A tryptophan in a loop, with a lysine and a phenylalanine close by in the chain, is the most distinctive residue of this site on a bacterial DUF2203 domain-containing protein. The rest of the site comes largely from helices and other loop residues. The binder is a 122-residue nanobody (VHH). All structures and effects on binding here are computed predictions, and none has been measured.

Target sequence: METQVKYFTVAEANRTLPLVKRIVRDIINTAYEIRSKSDLLGGHYHGNPDILKMSSQINEYIKELEEIGCLYKDWNFQIGLVDFPALINDKEVYLCWRSDEKEIKFYHELTNGYSDRKPIPPEYL

Starting nanobody: QVQLQESGGGLVQAGGSLRLSCAASGNISRREIMGWYRQAPGKEREFVAGIDRDGDTKYADSVKGRFTISRDNAKNTVYLQMNSLKPEDTAVYYCAVIPIDQMILRNEADYWGQGTQVTVSS

The predicted pose of the binder on its target:
């Protein structure tokens, strides 16, 4: 796994969010197109050049998020979830955003899994 | 390069339990999922369960509520606890490392283990 060294403040992450939202929308739309094309092929998608191209494009979008400093986390490719590395109380955490949320309001610790996100303390907003 | 070693398969009676383990050697990126696929005789390999480094999980509908995947990041190891086993769970179970973009269609992995046989008898 590639280690990110950039830490966001909540304000920086929220300022970055309009760009992140566009990239996530492209990811979700392209994933929808991949599934639609596979359905048209009756599930016989292996080696299909359009599916290979679209899959490569999703990988490039995910790399764009990493270049910004954040991580794409929704591997169901349904709604989109992005983590932003941050420090709260001098401890490494992830600010956590789902694409249906207007702003970043939650975080979770690096070691806690999929259901343990907490509201960001007001002093960090 | 990642190498994967499964263990814990075997023969068990219906209703029984098994726990599979998969130890990974090498670097696994945060863009990758560790998981399990299975292949019964004469059938295509199918996704069973996956887990990312943060502990977020996904399960095939056929195993939800019966199987639990977990991960020990310090040991770079994933586990599949299989409860309430049925004869239709009989398969070779493969540990896999799957790039996150490949989860859209759930059919490709970067690395596969050698497989471990699980046989559930009535």
């Amino acid at each position: 796994m590639e280690t990110q060294v950039k830490y966001f403040t909540v304000a920086e992450a929220n300022r970055t969010l309009p760009l992140v939202k566009r990239i996530v929308r492209d990811i979700i739309n392209t994933a929808y197109e991949i599934r639609s094309k596979s359905d048209l092929l009756g599930g016989h998608y292996h080696g299909n050049p359009d599916i290979l191209k679209m899959s490569s494009q999703i990988n490039e979008y995910i790399k764009e998020l990493e270049e910004i400093g954040c991580l794409y986390k929704d591997w169901n490719f349904q709604i989109g979830l992005v983590d932003f590395p941050a420090l709260i109380n001098d401890k490494e955490v992830y600010l956590c955003w789902r694409s249906d949320e207007k702003e970043i309001k939650f975080y979770h610790e690096l070691t806690n899994g999929y259901s343990d996100r907490k509201p960001i303390p007001p002093e960090y907003l | 390069q990642v190498q994967l070693q499964e263990s814990g398969g075997g023969l068990v009676q219906a209703g029984g339990s098994l726990r599979l383990s998969c130890a990974a050697s090498g670097n696994i990126s945060r863009r990758e999922i560790m998981g399990w696929y299975r292949q019964a005789p004469g059938k295509e390999r199918e996704f069973v369960a996956g887990i990312d480094r943060d502990g977020d999980t996904k399960y095939a509908d056929s195993v939800k509520g019966r199987f639990t995947i977990s991960r020990d990041n310090a040991k770079n190891t994933v586990y599949l606890q299989m409860n309430s086993l049925k004869p239709e769970d009989t398969a070779v179970y493969y540990c896999a490392v799957i790039p996150i973009d490949q989860m859209i269609l759930r059919n490709e992995a970067d690395y596969w283990g050698q497989g471990t046989q699980v046989t559930v008898s009535s």

Numbering runs sequentially along each chain, with no antibody scheme applied. Substitutions are always in the binder, and each variant is built on and compared with the working design, the best one up to that point.

## Variant 1

Think of R31->A + D54->T + I100->F + D101->Q as a predicted downgrade to binding. In CDR1, alanine gives up the salt bridge from R31 to target E66. In CDR2, T54 trades a salt bridge with target K73 for a hydrogen bond, and binder D52 loses its bridge to that lysine too. The pose shifts, leaving CDR3's F100 against target I58, N59, I62 and F77, and Q101 against target S55. The lost charge pairs may be the cost, but no substitution is isolated. The starting design stays.

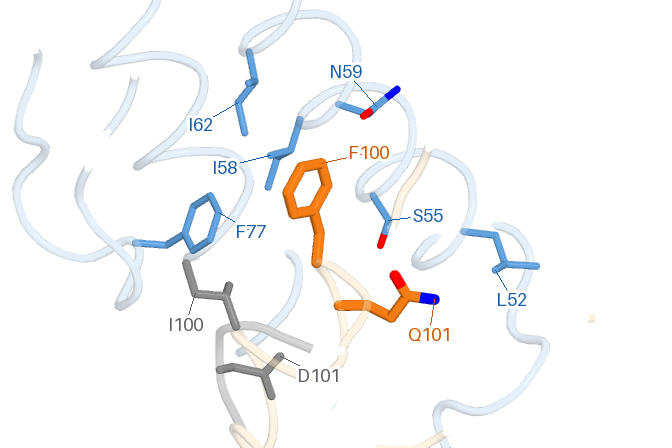
I100->F + D101->Q near target S55, I58, N59, I62 and F77, with the old binder laid onto the new pose; old side chains are gray, new ones orange and target residues blue. Here and below, any dashes link polar atoms that lie close in one sampled model; the description keeps to bonds found in a majority of the models.

## Variant 2

If D101->Y is made, the binder is predicted to bind the target better. The CDR3 aspartate lies against target I58 and N59 without a salt bridge. Tyrosine keeps those contacts and reaches S55, and a broad, uncharged ring probably suits this partly hydrophobic helix face better than a carboxylate. This becomes the working design.

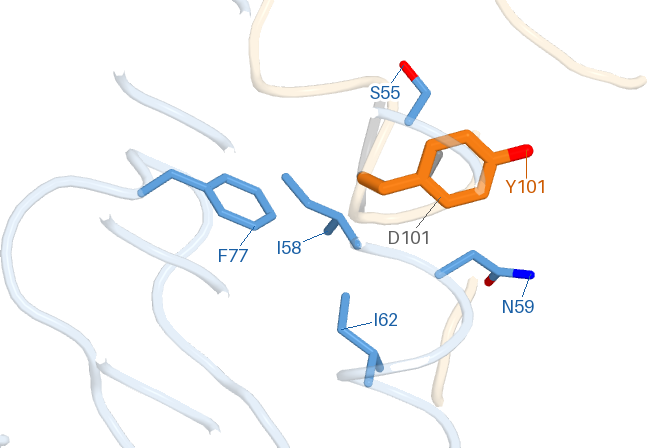
D101->Y beside target S55, I58 and N59.

## Variant 3

A note on R30->K + I104->L: the pair weakens predicted affinity. CDR1's R30 rests on target L71 and hydrogen-bonds to target Y94, while lysine only grazes the surface. In CDR3, L104 keeps the isoleucine's partners, but its neighbour L105 comes away from target I34, R35 and S38. Either loss could matter, and the pair is dropped.

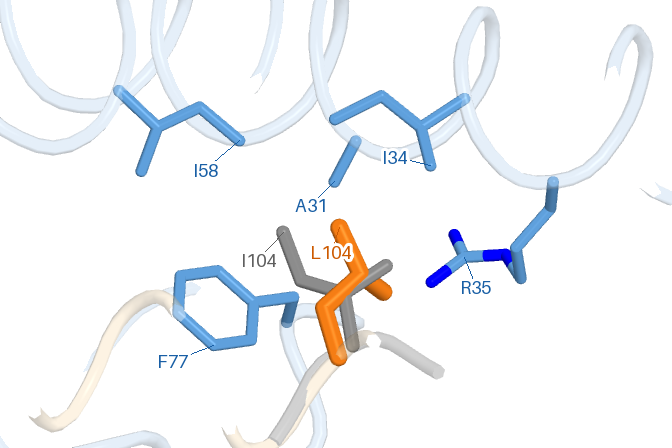
I104->L among target A31, I34, R35 and F77.

## Variant 4

If D56->G + L105->S is introduced, binding is expected to weaken. Glycine removes a CDR2 salt bridge to target K73. Binder L105 spans target I34, R35, S38, Y45 and I51, whereas the small, polar serine touches only Y45. Both losses are plausible causes, and neither substitution is kept.

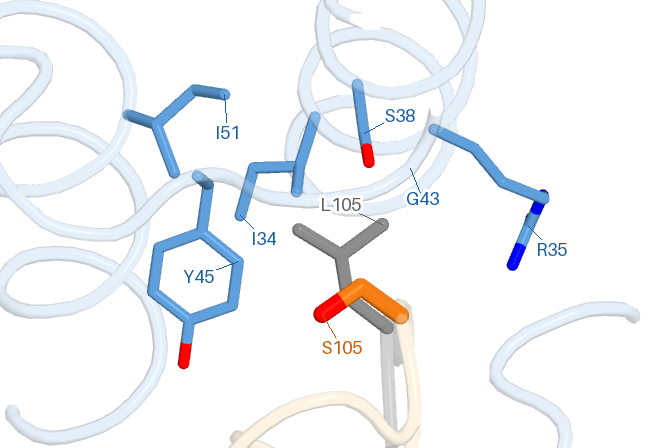
L105->S with target I34, R35, S38, Y45 and I51.

## Variant 5

Binding after D52->L + I100->F + I104->V + R106->P is predicted to be stronger. L52 abandons the salt bridge to target K73 but stays on target W75, a natural partner for leucine. F100 extends from target F77 to Y72 and W75, forming an aromatic cluster. V104 holds target A31, I34 and F77 while releasing R35, and P106 replaces an arginine that hardly reaches the target.

Binder D56 and M103 also gain contact with W75, while binder R30 loses its hold on target L71 and Y94. Fuller packing around the tryptophan may outweigh the losses, though the credit belongs to the set. All four substitutions enter the working design.

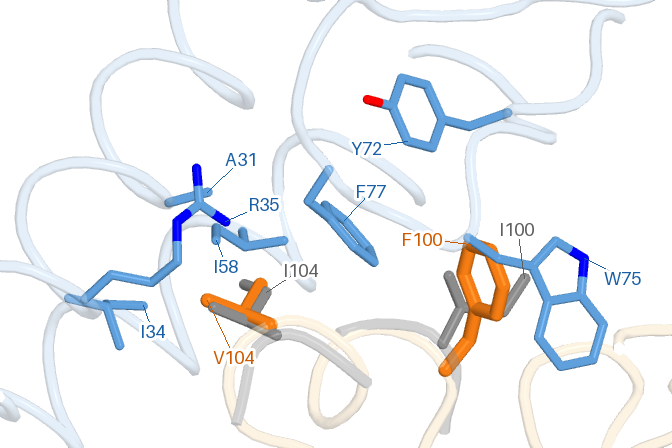
I104->V + I100->F with target A31, I34, Y72, W75 and F77.

## Variant 6

Think of S29->Y as neutral for predicted binding. Neither side chain at this CDR1 position makes lasting contact with the target, so the added ring apparently has nothing to work on. Serine stays.

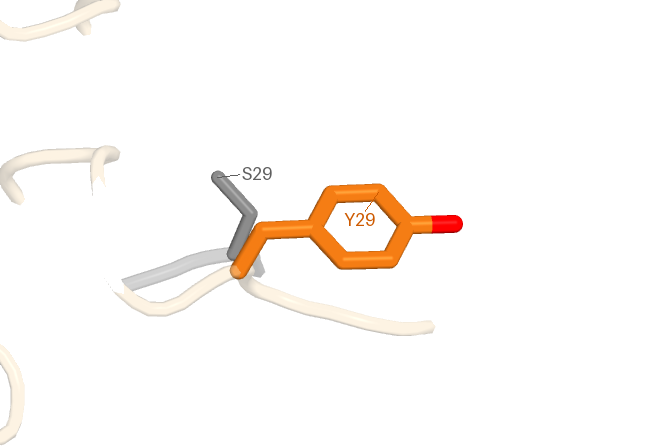
S29->Y, with no target residue close enough to be drawn.

## Variant 7

If I51->T + D56->R + K58->W + Y101->W is made, the binder is predicted to bind far worse. No reliable pose emerges, so only the old contacts can be read. Binder I51 just brushes target W75, but D56 pairs with target K73, K58 hydrogen-bonds to target N76, and Y101 covers the helix around target I58. Arginine at 56 could repel K73, and the tryptophans may not fit. The set is discarded.

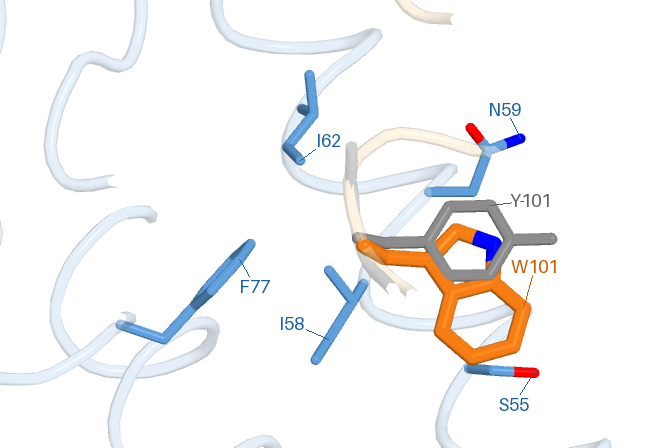
Y101->W with target S55, I58 and N59.

## Variant 8

A note on L105->W: it sharply lowers predicted affinity. Tryptophan still touches target I34, Y45 and I51 but loses S38, and binder V104 parts from target A31. The large ring probably cannot settle where leucine does and disturbs the adjacent packing. Leucine stays.

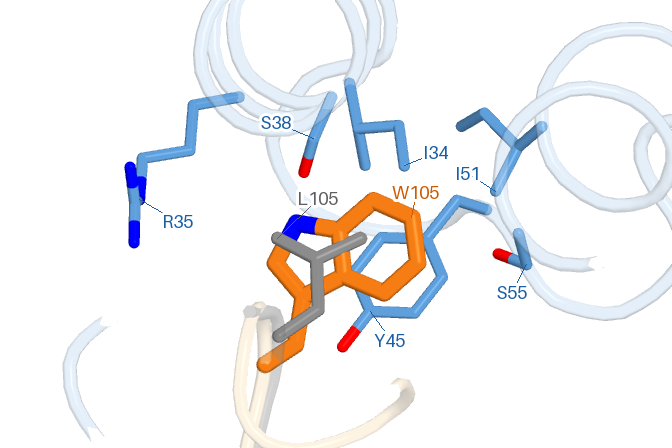
L105->W among target I34, S38, Y45 and I51.

## Variant 9

If F100->H is introduced, binding is expected to weaken greatly. Phenylalanine touches target Y72, W75 and F77, and histidine retains only F77. A smaller, more polar ring seems a poor match for this hydrophobic cluster, so F100 is retained.

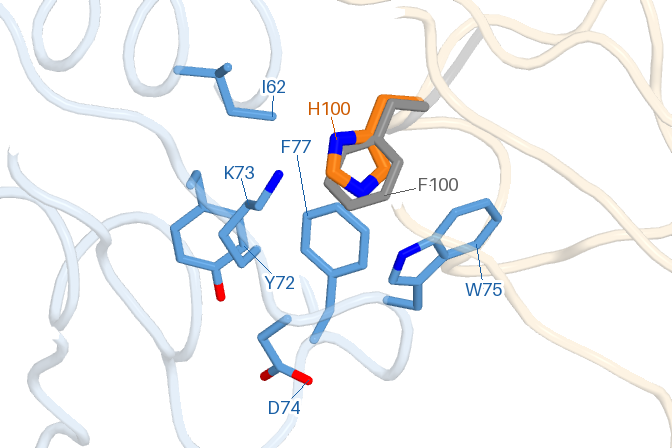
F100->H near target Y72, W75 and F77.

## Variant 10

Binding after P99->Q is predicted to be about the same. This CDR3 position has no stable target contact with either residue, and the loop appears to tolerate losing the proline's rigidity. The working design is unchanged.

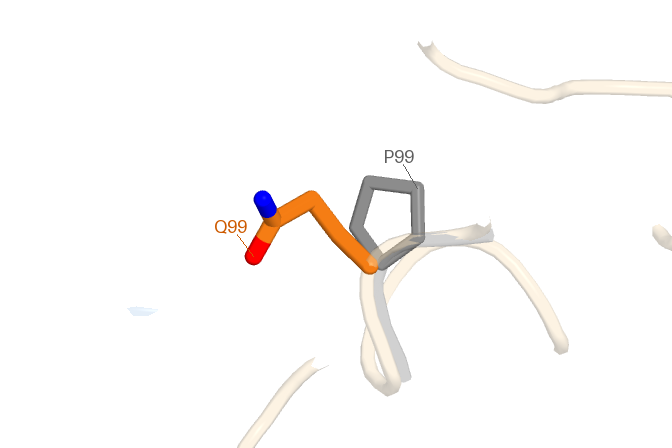
P99->Q, with no target residue near enough to be shown.

## Variant 11

Think of F100->L + V104->I as roughly neutral for predicted binding. Leucine keeps target W75 and F77 but loses Y72, while the longer I104 regains target R35. Binder R31 also picks up a hydrogen bond to target N59 and moves away from the like charge of target K63. Gains and losses may cancel, so leucine alone is not shown to equal phenylalanine. The pair is not adopted.

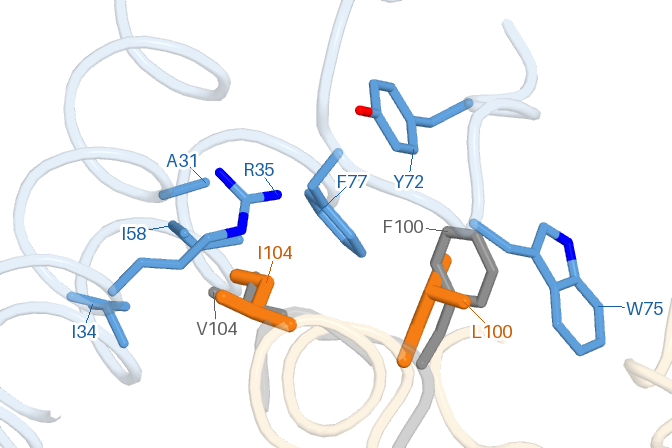
V104->I + F100->L with target I34, R35, Y72, W75 and F77.

## Variant 12

If S29->Y + Q102->R is made, the binder is predicted to bind about equally well. Position 29 again stays clear of the target, and neither glutamine nor arginine at 102 in CDR3 finds a steady partner. Neither substitution carries forward.

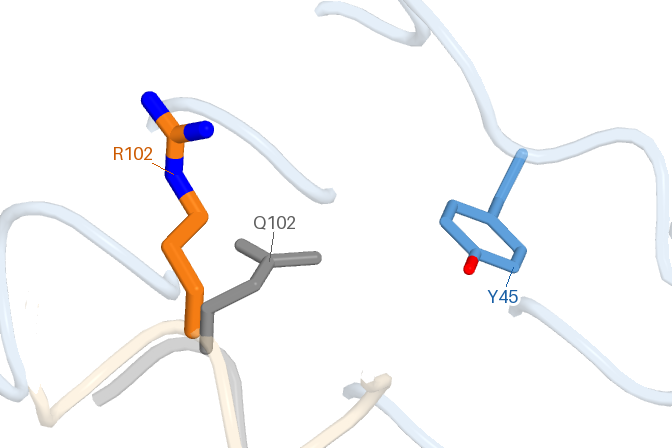
Q102->R with target Y45.

## Variant 13

A note on I33->W: predicted affinity falls steeply. Both side chains at this CDR1 position touch target W75, but the surroundings change. Binder K58 loses W75, and binder F100 leaves target Y72 and F77 for N59 and I62. The extra bulk likely crowds the other residues gathered around the target's tryptophan. Isoleucine stays.

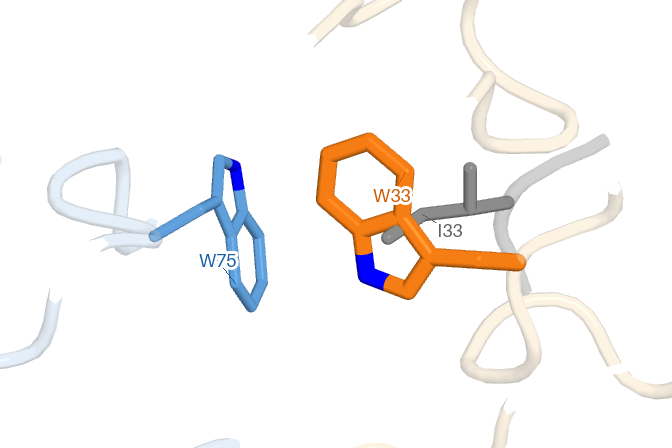
I33->W against target W75.

## Variant 14

If F100->I is introduced, binding is expected to weaken. This reversion keeps only target W75, and binder M103 loses both W75 and F77. Isoleucine is hydrophobic but short and branched near the backbone, so it probably fills the space less well. The result isolates a benefit of F100 in this background, and it stays.

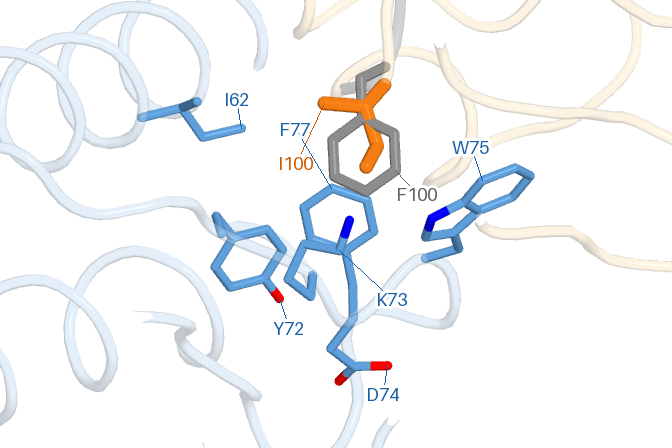
F100->I near target Y72, W75 and F77.

## Variant 15

Binding after I33->F + T57->V + V104->F + L105->H is predicted to be much weaker. There is no dependable pose from which to read new contacts. Binder T57 only skims target W75, but the other substitutions put rings in place of aliphatic side chains that fit against W75 or the patch around target I34. Crowding is a reasonable guess, without a single culprit. The set is dropped.

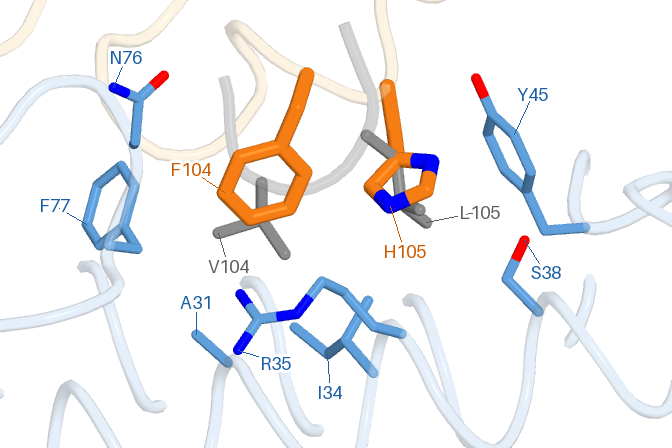
V104->F + L105->H with target A31, I34, S38, Y45 and F77.

## Variant 16

Think of N107->G + E108->Q as a predicted upgrade to binding. In CDR3, glycine gives up a faint contact with target Y45, and Q108 rests on that tyrosine as the glutamate does. The contacts do not explain the gain, though added backbone freedom or the removed charge might. Both substitutions join the working design.

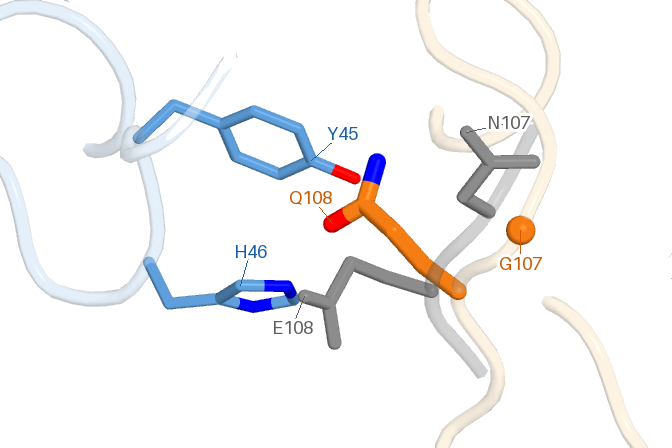
E108->Q + N107->G near target Y45 and H46.

## Variant 17

If G50->R + L105->G is made, the binder is predicted to bind far worse. The complex cannot be modelled with confidence. Arginine adds bulk and charge where CDR2's G50 lies just at the edge of target W75, and glycine strips away the leucine's packing on target I34, R35, S38, Y45 and I51. Either could be responsible, and both are discarded.

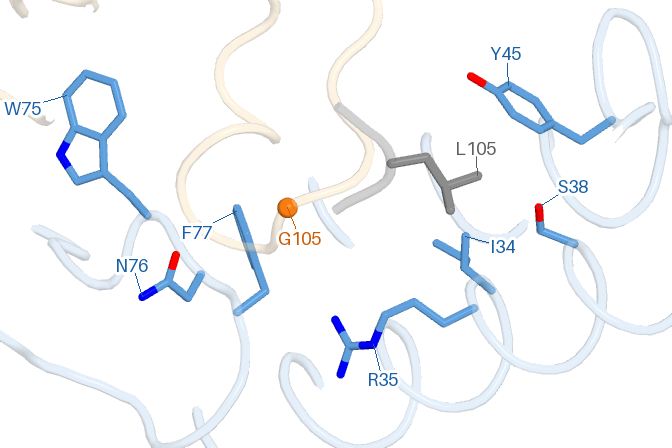
L105->G with target I34, R35, S38 and Y45, the variant laid onto the earlier design's pose.

## Variant 18

A note on D56->S + P106->L: the pair reduces predicted affinity. Binder D56 forms a salt bridge with target K73 and a hydrogen bond with target W75, while serine scarcely reaches either. Position 106 contributes little direct contact before or after, though binder L105 loses target I51. The missing carboxylate is the likelier cause, but a change in loop shape cannot be excluded. The pair is not kept.

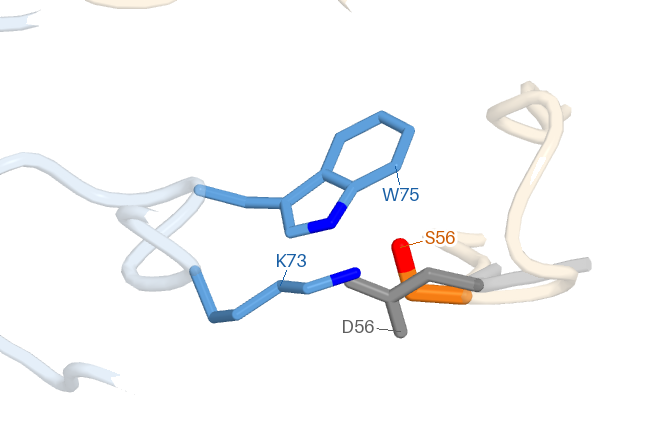
D56->S beside target K73 and W75.

## What the target wants

The best design overall is variant 16, carrying D52->L + I100->F + D101->Y + I104->V + R106->P + N107->G + E108->Q. Its interface is confidently modelled, and it is predicted to bind far better than the starting nanobody.

Final nanobody: QVQLQESGGGLVQAGGSLRLSCAASGNISRREIMGWYRQAPGKEREFVAGILRDGDTKYADSVKGRFTISRDNAKNTVYLQMNSLKPEDTAVYYCAVIPFYQMVLPGQADYWGQGTQVTVSS

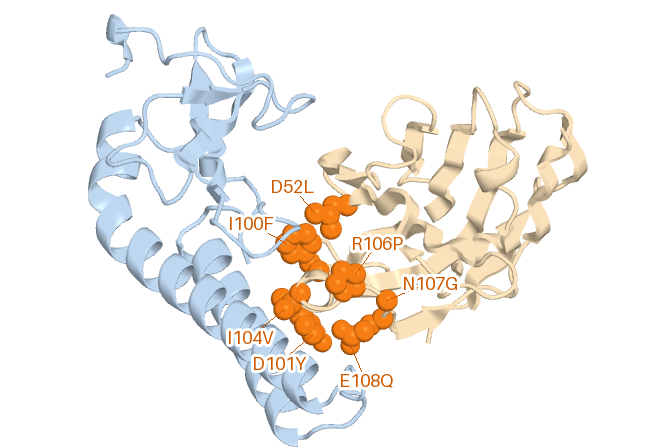
The whole final complex, with the target pale blue, the binder pale orange and side chains that differ from the start as orange spheres.

The predictions favor close, mostly hydrophobic packing around target W75, supplied by binder I33, L52, F100 and M103. Phenylalanine does best among the residues compared singly at 100, where it also reaches target Y72 and F77. Along the helices, they favor tyrosine at binder 101 against target S55, I58 and N59, a compact aliphatic residue at 104 against A31, I34 and F77, and leucine at 105 between I34 and Y45.

The favored designs also keep several polar links: binder D54 and D56 to target K73, binder K58 to target N76, and binder R31 to target E66. Every variant that replaces one of these residues is predicted to bind worse, although always alongside other substitutions.

The clearest things to avoid are tryptophan at binder 33 or 105 and histidine or isoleucine at 100. Small residues at 105 also appear only in combinations predicted to weaken binding. The substitutions tried at 29, 99 and 102, which lack steady target contact, leave predicted binding about the same.